# A nanobody at the surface of a bacterial thioredoxin

Target, bacterial thioredoxin: MATLAQLLAGDQPVLVDFSAEWCGPCQMLAPVLKEIAREFSGRLTVITIDVDNPKNQTFAASQGVRSVPTLVLFHRGTPVWRATGYRPAAQLSRELRQQLSAIEHVAQE

Starting nanobody: EVQLVESGGGLVQTGDSLRLSCAASGSSGTFYYMAWFRQAPGKQRELVARVSLDGSTEYADFAKVRFTISRDTAKQTVYLQMSSLRPEDTAVYYCAVADDYGGYWGQGTQVTVSS

Computed backbone of the complex, before any changes:
């Protein structure tokens, strides 16, 4: 099993969703993220992190997470994009296509 | 931007009472969820109590008898009445709120209970 650190450090980008069970917009975002995971299968890994779980508190703090939902896109261990708040699947898909295209073009140079 | 201001903490003795308050502002809507969490030195953050918009409450086991959460909807303020305080209640107490856009928490207020 890969640790979170190993996953974030790998070549495939990782979208981390910082979430909390008491957060209604976080619950609305969950089905959006399922659509994103399907659309970007093979290009992107999507994971959800519960900020109230003790095992995640240090990591969430290290990323400056002060509200939920917060999305952070990692590539090779480095956060390369972030956003806060709910957004519909069409909007999130557009945002992620821009970021993934930028990553992939640099890799081909 | 949602802003949270916690107050009411301080240094007290075993057996004392304290009332914490948290005023929330900056939402264009109503906060449907309000809660208190705490984090003791070297320990993990834990729920103390929560209150929903309809007034329903939920308490952690350690808080059920000694603590009472309440809210003032007009002021968008949540309170925690703490009674029979013990040294193990020593922690930073954080309020957390949720609206239609997200969930938020404050910087906390220190409660210290001496023997």
């Amino acid at each position: 099993m890969a640790t979170l650190a190993q996953l974030l450090a790998g070549d495939q980008p990782v979208l981390v969703d910082f979430s909390a069970e008491w957060c209604g917009p976080c619950q609305m975002l969950a089905p959006v993220l399922k659509e994103i995971a399907r659309e970007f299968s093979g290009r992107l890994t999507v994971i959800t992190i519960d900020v109230d779980n003790p095992k995640n508190q240090t990591f969430a703090a290290s990323q400056g997470v002060r509200s939920v939902p917060t999305l952070v896109l990692f590539h090779r261990g480095t956060p390369v994009w972030r956003a806060t708040g709910y957004r519909p699947a069409a909007q999130l898909s557009r945002e992620l296509r821009q970021q993934l295209s930028a990553i992939e073009h640099v890799a081909q140079e | 931007e949602v802003q949270l201001v916690e107050s009411g903490g301080g240094l007290v003795q075993t057996g004392d009472s304290l009332r914490l308050s948290c005023a929330a502002s900056g939402s264009s809507g109503t906060f449907y969820y309000m809660a208190w969490f705490r984090q003791a030195p070297g320990k993990q953050r834990e729920l103390v109590a929560r209150v929903s918009l309809d007034g329903s409450t939920e308490y952690a086991d350690f808080a059920k008898v000694r603590f009472t959460i309440s809210r003032d909807t007009a002021k968008q303020t949540v309170y925690l009445q703490m009674s029979s305080l013990r040294p193990e209640d020593t922690a930073v107490y954080y309020c957390a709120v949720a609206d239609d856009y997200g969930g938020y928490w404050g910087q906390g207020t220190q409660v210290t209970v001496s023997s």

The site centred on the target's Trp22, Cys23, Gly24 and Pro25, part of thioredoxin's redox-active motif. Around them lay the loop from Val65 to Pro69, the pair Gly85 and Tyr86, and a stretch from Asp50 to Gln57. Residues are numbered sequentially along each chain, with no antibody scheme applied.

In the starting design, the binder's Tyr33 (CDR1), Phe37 (framework), Ala96 and Ala98 (both CDR3) lay against target Trp22. Framework Trp105 touched the same ring, along with Val51 and the target's Val65 to Val68.

All structures here were predicted by computer, and every outcome was calculated from their interfaces rather than measured. Each mutant was made from, and compared with, the best design so far, called the reference.

## Tyr33Thr + Gly103Pro

Tyr33Thr + Gly103Pro made the modelled interaction far weaker, leaving no reliable pose. Binder Tyr33 had rested on target Trp22, while Gly103 in CDR3 had formed a backbone hydrogen bond with target Val68. Proline restricts the backbone and lacks an amide hydrogen, so it may have disrupted that pairing, though the two edits were not separated.

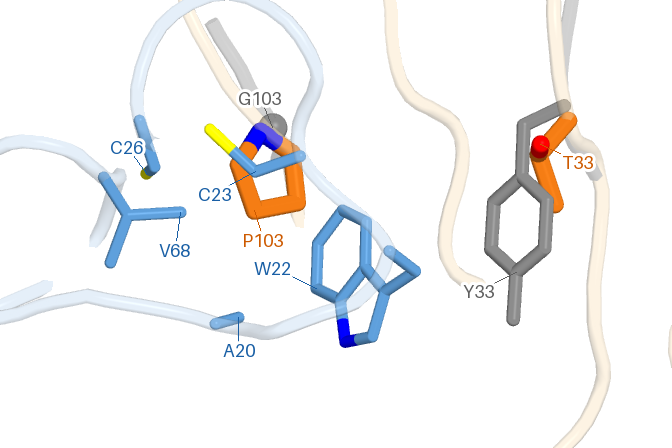
Tyr33Thr + Gly103Pro is overlaid on the reference pose near target Trp22 and Val68, with old side chains gray, new ones orange and target residues blue. These views use one predicted model apiece and draw its polar contacts as dashes; the description keeps to bonds found in a majority of the models.

## Gly103Ser + Tyr104Leu

With Gly103Ser + Tyr104Leu, the modelled interaction weakened sharply and the binder could not be placed with confidence. These CDR3 neighbours had held adjacent target residues, Gly103 bonding to Val68 and Tyr104 lying against Ser67. Changing both the backbone's flexibility and the aromatic ring may have unsettled this short segment.

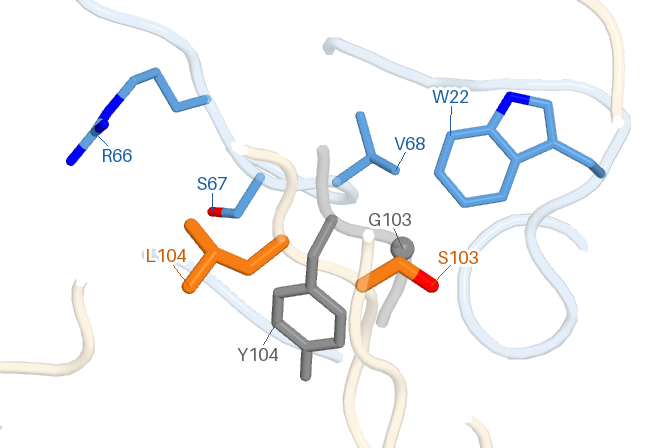
Gly103Ser + Tyr104Leu is shown beside target Arg66, Ser67 and Val68.

## Tyr33Asp + Gly102Tyr

Tyr33Asp + Gly102Tyr gave a much weaker modelled interaction and no dependable pose. The first edit put a charge where a ring had met target Trp22. The second added bulk at a CDR3 glycine that had only grazed target Cys23, Pro25, Val68 and Pro69, where there may have been little room.

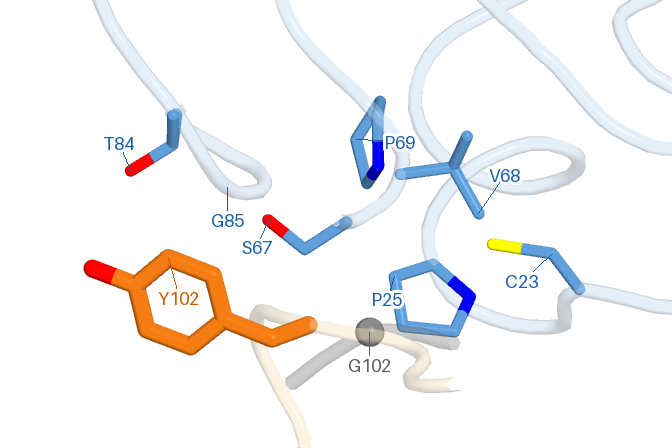
Gly102Tyr appears among target Cys23, Pro25, Val68 and Pro69.

## Tyr32Phe + Tyr33Ile

The modelled interaction became weaker with Tyr32Phe + Tyr33Ile. Binder Tyr32 had hydrogen-bonded to the backbone of target Gly24, and phenylalanine lacks its hydroxyl. Neither new CDR1 residue kept a steady contact. Framework Gln44 gained contacts with target Asp50 and Asp52, and Arg45 a backbone bond with Asp52, but these evidently did not compensate.

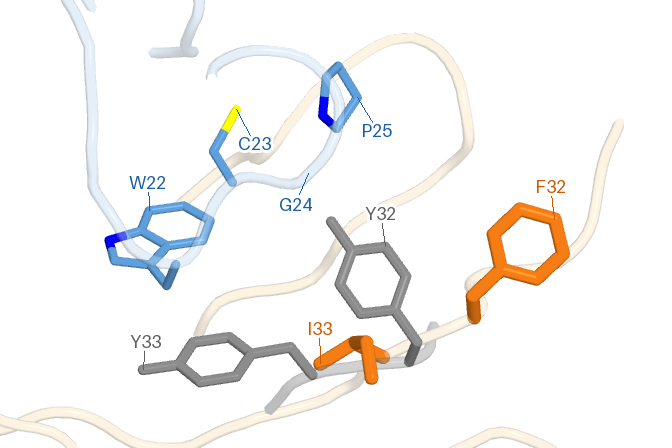
Tyr32Phe + Tyr33Ile is drawn with target Trp22 and Gly24.

## Tyr33Gly + Ala96Leu

Tyr33Gly + Ala96Leu weakened the modelled interaction. Leu96 still pressed against target Trp22, as alanine had, but Gly33 had no side chain to offer it. Binder Tyr32 also lost its bond to target Gly24. A larger aliphatic group at position 96 thus fitted, without making up for the changes in CDR1.

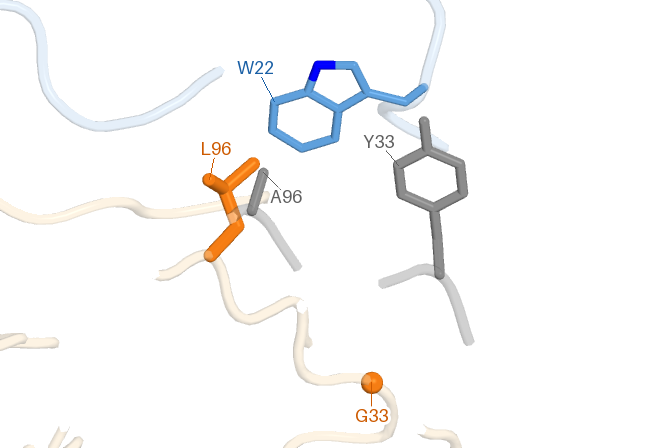
Tyr33Gly + Ala96Leu is shown around target Trp22.

## Tyr33Leu + Gly103Ala

Tyr33Leu + Gly103Ala left the modelled interaction essentially unchanged. Leu33 made no lasting contact with target Trp22. Ala103 kept the backbone bond to Val68 and added packing against Trp22 and Cys23, while binder Trp105 gained a backbone bond with target Arg66. A methyl group could therefore fit at position 103, and these gains may have offset the loss.

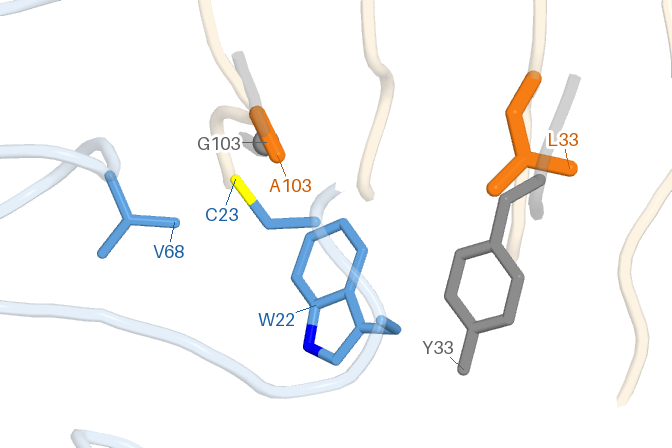
Tyr33Leu + Gly103Ala appears with target Trp22, Cys23 and Val68.

## Tyr33Ile + Tyr101Ile

A weaker modelled interaction followed Tyr33Ile + Tyr101Ile. In CDR3, Tyr101 had only brushed the target, whereas Ile101 settled against Gly85 and formed a backbone bond with Tyr86. However, Ile33 lost steady contact with target Trp22, and binder Tyr32 lost its bond to Gly24. The CDR1 losses may have outweighed the gain.

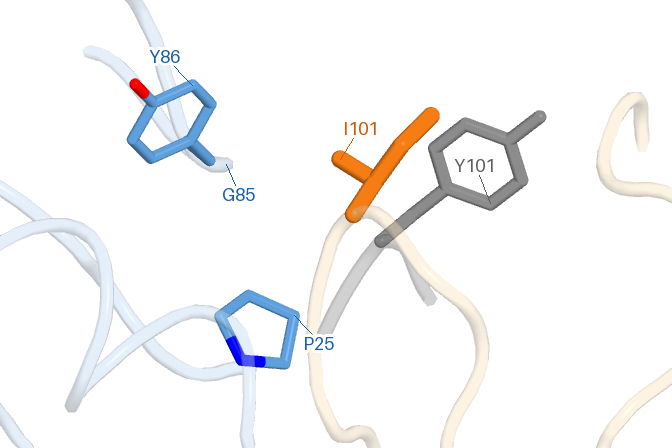
Tyr101Ile is shown near target Pro25, Gly85 and Tyr86.

## Tyr32Thr + Asp100Asn

Tyr32Thr + Asp100Asn made no appreciable difference to the modelled interaction. The shorter Thr32 gave up the bond to target Gly24, and Asn100 in CDR3 skimmed Pro25 just as aspartate had. Binder Arg45 gained packing on target Asp52. The Gly24 bond therefore seemed dispensable, at least in this combination.

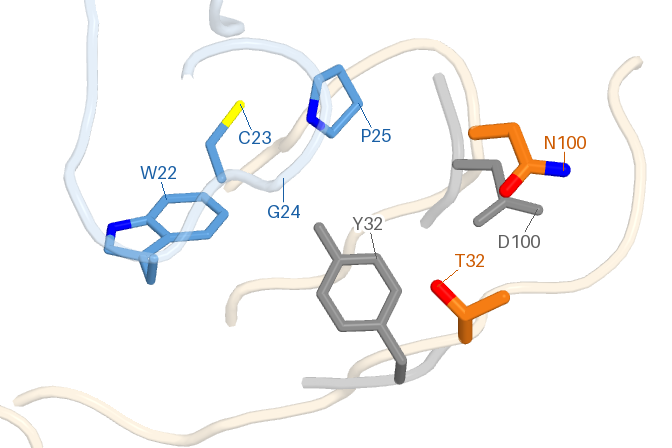
Tyr32Thr + Asp100Asn is drawn beside target Gly24 and Pro25.

## Gly103Trp + Tyr104Asn

Gly103Trp + Tyr104Asn greatly weakened the modelled interaction, and no trustworthy pose emerged. Tryptophan probably could not fit where glycine had paired with target Val68. Asparagine also removed the ring that had covered Ser67, so either edit could have contributed.

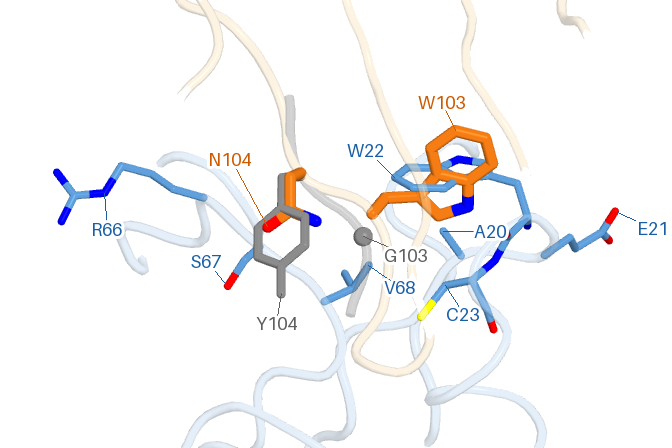
Gly103Trp + Tyr104Asn is overlaid on the reference pose near target Trp22, Ser67 and Val68.

## Tyr32Leu + Gly102Tyr

For Tyr32Leu + Gly102Tyr, the modelled interaction was far weaker and the pose uncertain. Leucine could not replace Tyr32's side-chain bonding to target Gly24, but that bond had already proved expendable once. Suspicion fell more on Tyr102, which had now twice accompanied a lost pose and probably crowded target Pro25, Val68 and Pro69.

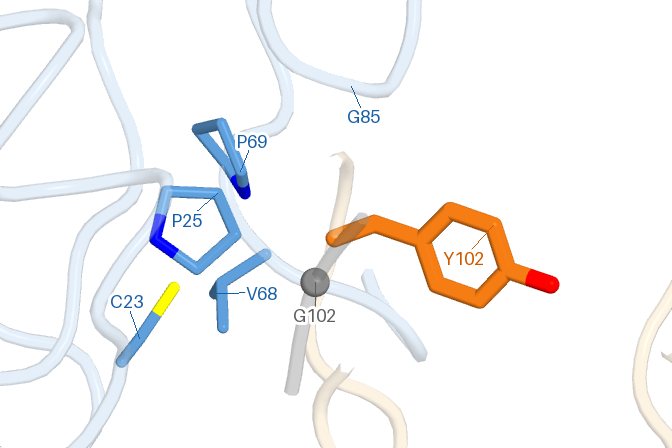
Gly102Tyr is shown among target Pro25, Val68, Pro69 and Gly85.

## Ala96Val + Gly103His

The modelled interaction weakened severely with Ala96Val + Gly103His, leaving no convincing placement. Binder Ala96 had touched target Trp22, and Gly103 had bonded to Val68. Since position 96 had accommodated leucine, the histidine ring was the likelier obstacle, although valine's branching close to the backbone could also have mattered.

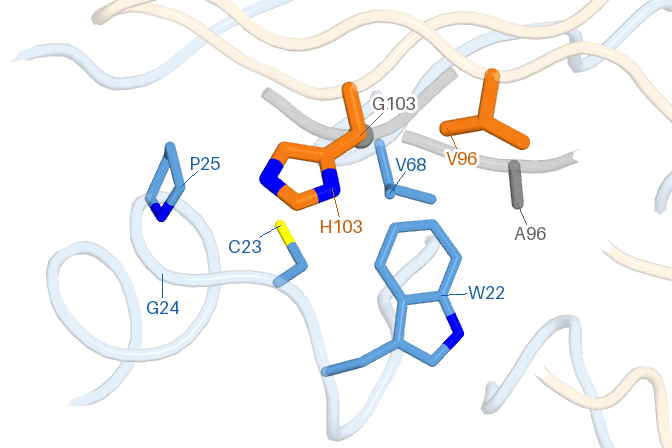
Ala96Val + Gly103His appears with target Trp22, Cys23 and Val68.

## Asp99Tyr + Tyr104Leu

Asp99Tyr + Tyr104Leu produced a weaker modelled interaction. In CDR3, Tyr99 kept a faint touch on target Pro25 and added one on Ser67, while Leu104 preserved the packing on Ser67. Binder Arg45 and Trp105 gained contacts with target Asp52 and Arg66, respectively, but Tyr32 lost Gly24 and Ala96 lost Trp22. Because a pose survived with Leu104, serine became the stronger suspect in Gly103Ser + Tyr104Leu.

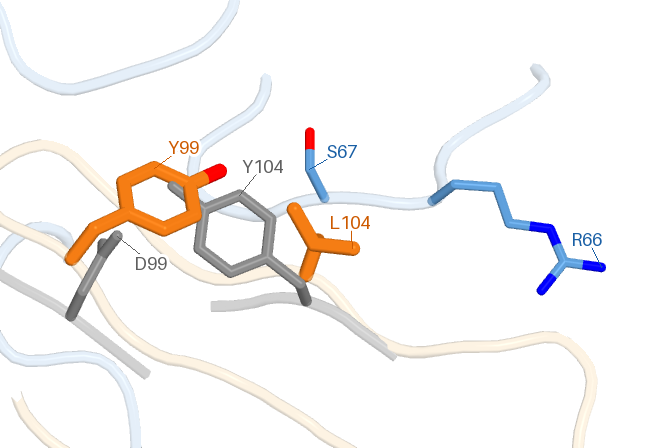
Asp99Tyr + Tyr104Leu is drawn near target Arg66 and Ser67.

## Tyr33Lys + Ala98Thr

Tyr33Lys + Ala98Thr strengthened the modelled interaction, and this mutant became the reference. Both old residues had rested on target Trp22. Lys33 now made no steady contact, and Thr98 only lightly touched Trp22, Gly24 and Pro25. Binder Tyr32 lost its bond to Gly24, and Gln44 its packing on target Pro54.

Meanwhile, binder Arg45 gained packing and a backbone bond with target Asp52. A small shift in pose may have helped, but similar gains had appeared in weaker mutants, so the contacts did not fully explain the result.

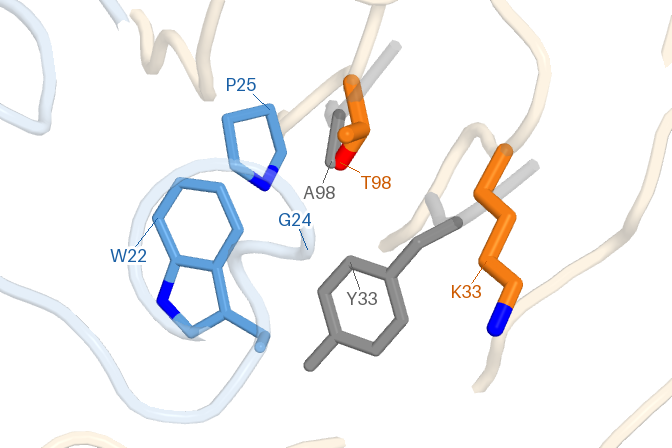
Tyr33Lys + Ala98Thr is shown beside target Trp22, Gly24 and Pro25.

## Arg50His + Thr98Pro

Against the new reference, Arg50His + Thr98Pro made the modelled interaction much weaker, with no reliable pose. Binder Arg50 in CDR2 had merely grazed target Trp22, and Thr98 had been in similarly light contact. Such slight contacts hardly accounted for the loss; proline may instead have distorted CDR3.

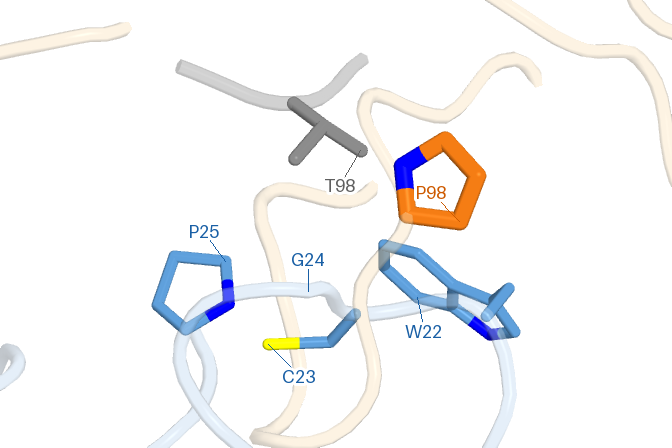
Thr98Pro is overlaid on the reference pose near target Trp22, Gly24 and Pro25.

## Tyr101Gly + Tyr104Pro

The modelled interaction became far weaker under Tyr101Gly + Tyr104Pro, and the binder's position was unresolved. In this reference, Tyr101 formed a backbone bond with target Tyr86, and Tyr104 lay on Ser67. Loosening one point of CDR3 while stiffening another may have spoiled the shape that reached both.

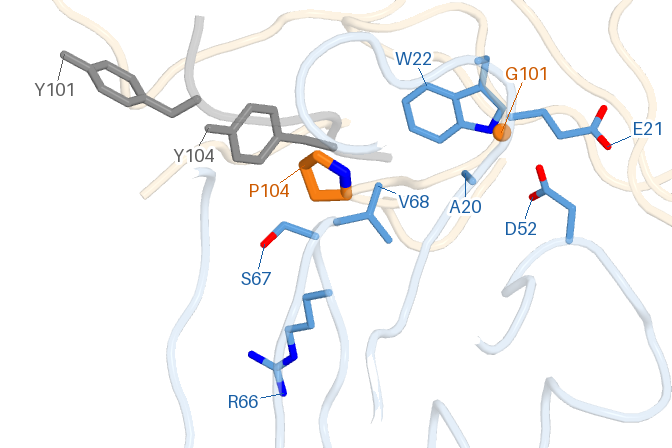
Tyr101Gly + Tyr104Pro is overlaid on the reference pose, with target Trp22, Ser67 and Val68 drawn.

## Gly103Asp + Tyr104Thr

Gly103Asp + Tyr104Thr also left a much weaker modelled interaction and no credible pose. Aspartate put a charge at the position bonded to target Val68, close to the nonpolar Trp22 and Cys23, where shedding water would probably be costly. Threonine also offered less surface to Ser67 than tyrosine had.

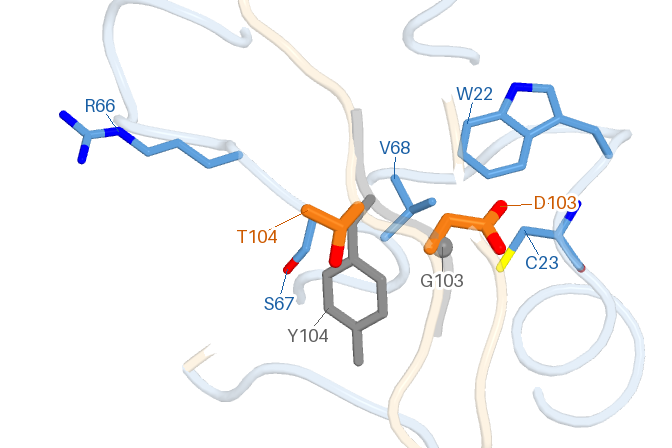
Gly103Asp + Tyr104Thr appears with target Trp22, Cys23, Ser67 and Val68.

## Asp100Glu + Gly102Ala

With Asp100Glu + Gly102Ala the modelled interaction grew stronger, and both edits were carried forward. Glu100 still only skimmed target Pro25. Ala102 kept light contact with Pro25, Val68 and Pro69, trading Cys23 for Gly85, and binder Thr98 now packed against Pro25. Alanine may have steadied the loop without crowding it, but neither edit was tested alone.

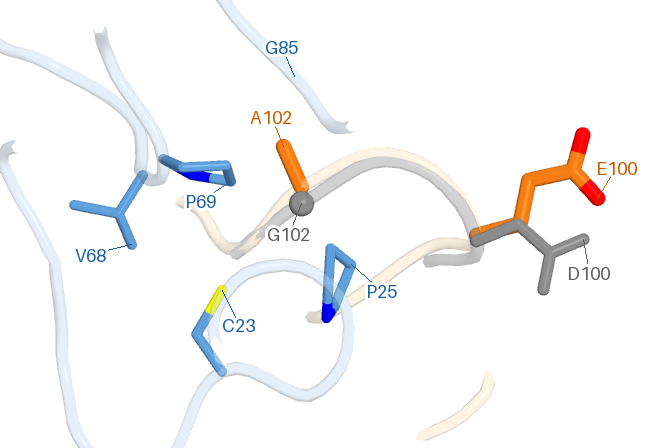
Asp100Glu + Gly102Ala is shown among target Pro25, Val68, Pro69 and Gly85.

## The resulting design

The best design overall carried Tyr33Lys + Ala98Thr + Asp100Glu + Gly102Ala: EVQLVESGGGLVQTGDSLRLSCAASGSSGTFYKMAWFRQAPGKQRELVARVSLDGSTEYADFAKVRFTISRDTAKQTVYLQMSSLRPEDTAVYYCAVTDEYAGYWGQGTQVTVSS

Its modelled interaction was far stronger than that of the starting nanobody, although the interface was predicted with only moderate confidence.

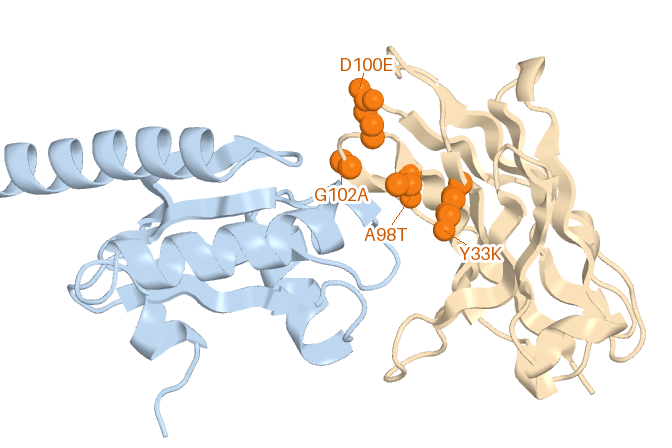
The whole final complex shows the target in pale blue and the binder in pale orange, with side chains that differ from the start as orange spheres.

## What this target wants from a binder

The predictions favored nonpolar cover for target Trp22, supplied by binder Phe37, Ala96 and Trp105. The broad ring of Trp105 also spanned target Val51 and Val65 to Val68. On the polar side, binder Gln39 hydrogen-bonded to target Gln57, Gln44 to Asp50, and Arg45 formed a salt bridge and a backbone bond with Asp52. These framework residues were never varied, so their importance rests on contacts alone.

In CDR3, the models favored a backbone able to pair with the target, from binder position 101 to Tyr86 and from 103 to Val68. Binder Thr98 covered target Pro25, and position 104 reached Ser67 with either tyrosine or leucine. The CDR1 tyrosines' contacts were not essential.

Above all, the predictions favored glycine or alanine at binder positions 102 and 103. They argued against tyrosine at 102, anything larger than alanine at 103, and proline at 98, 103 or 104, though each of these was seen only alongside a second edit.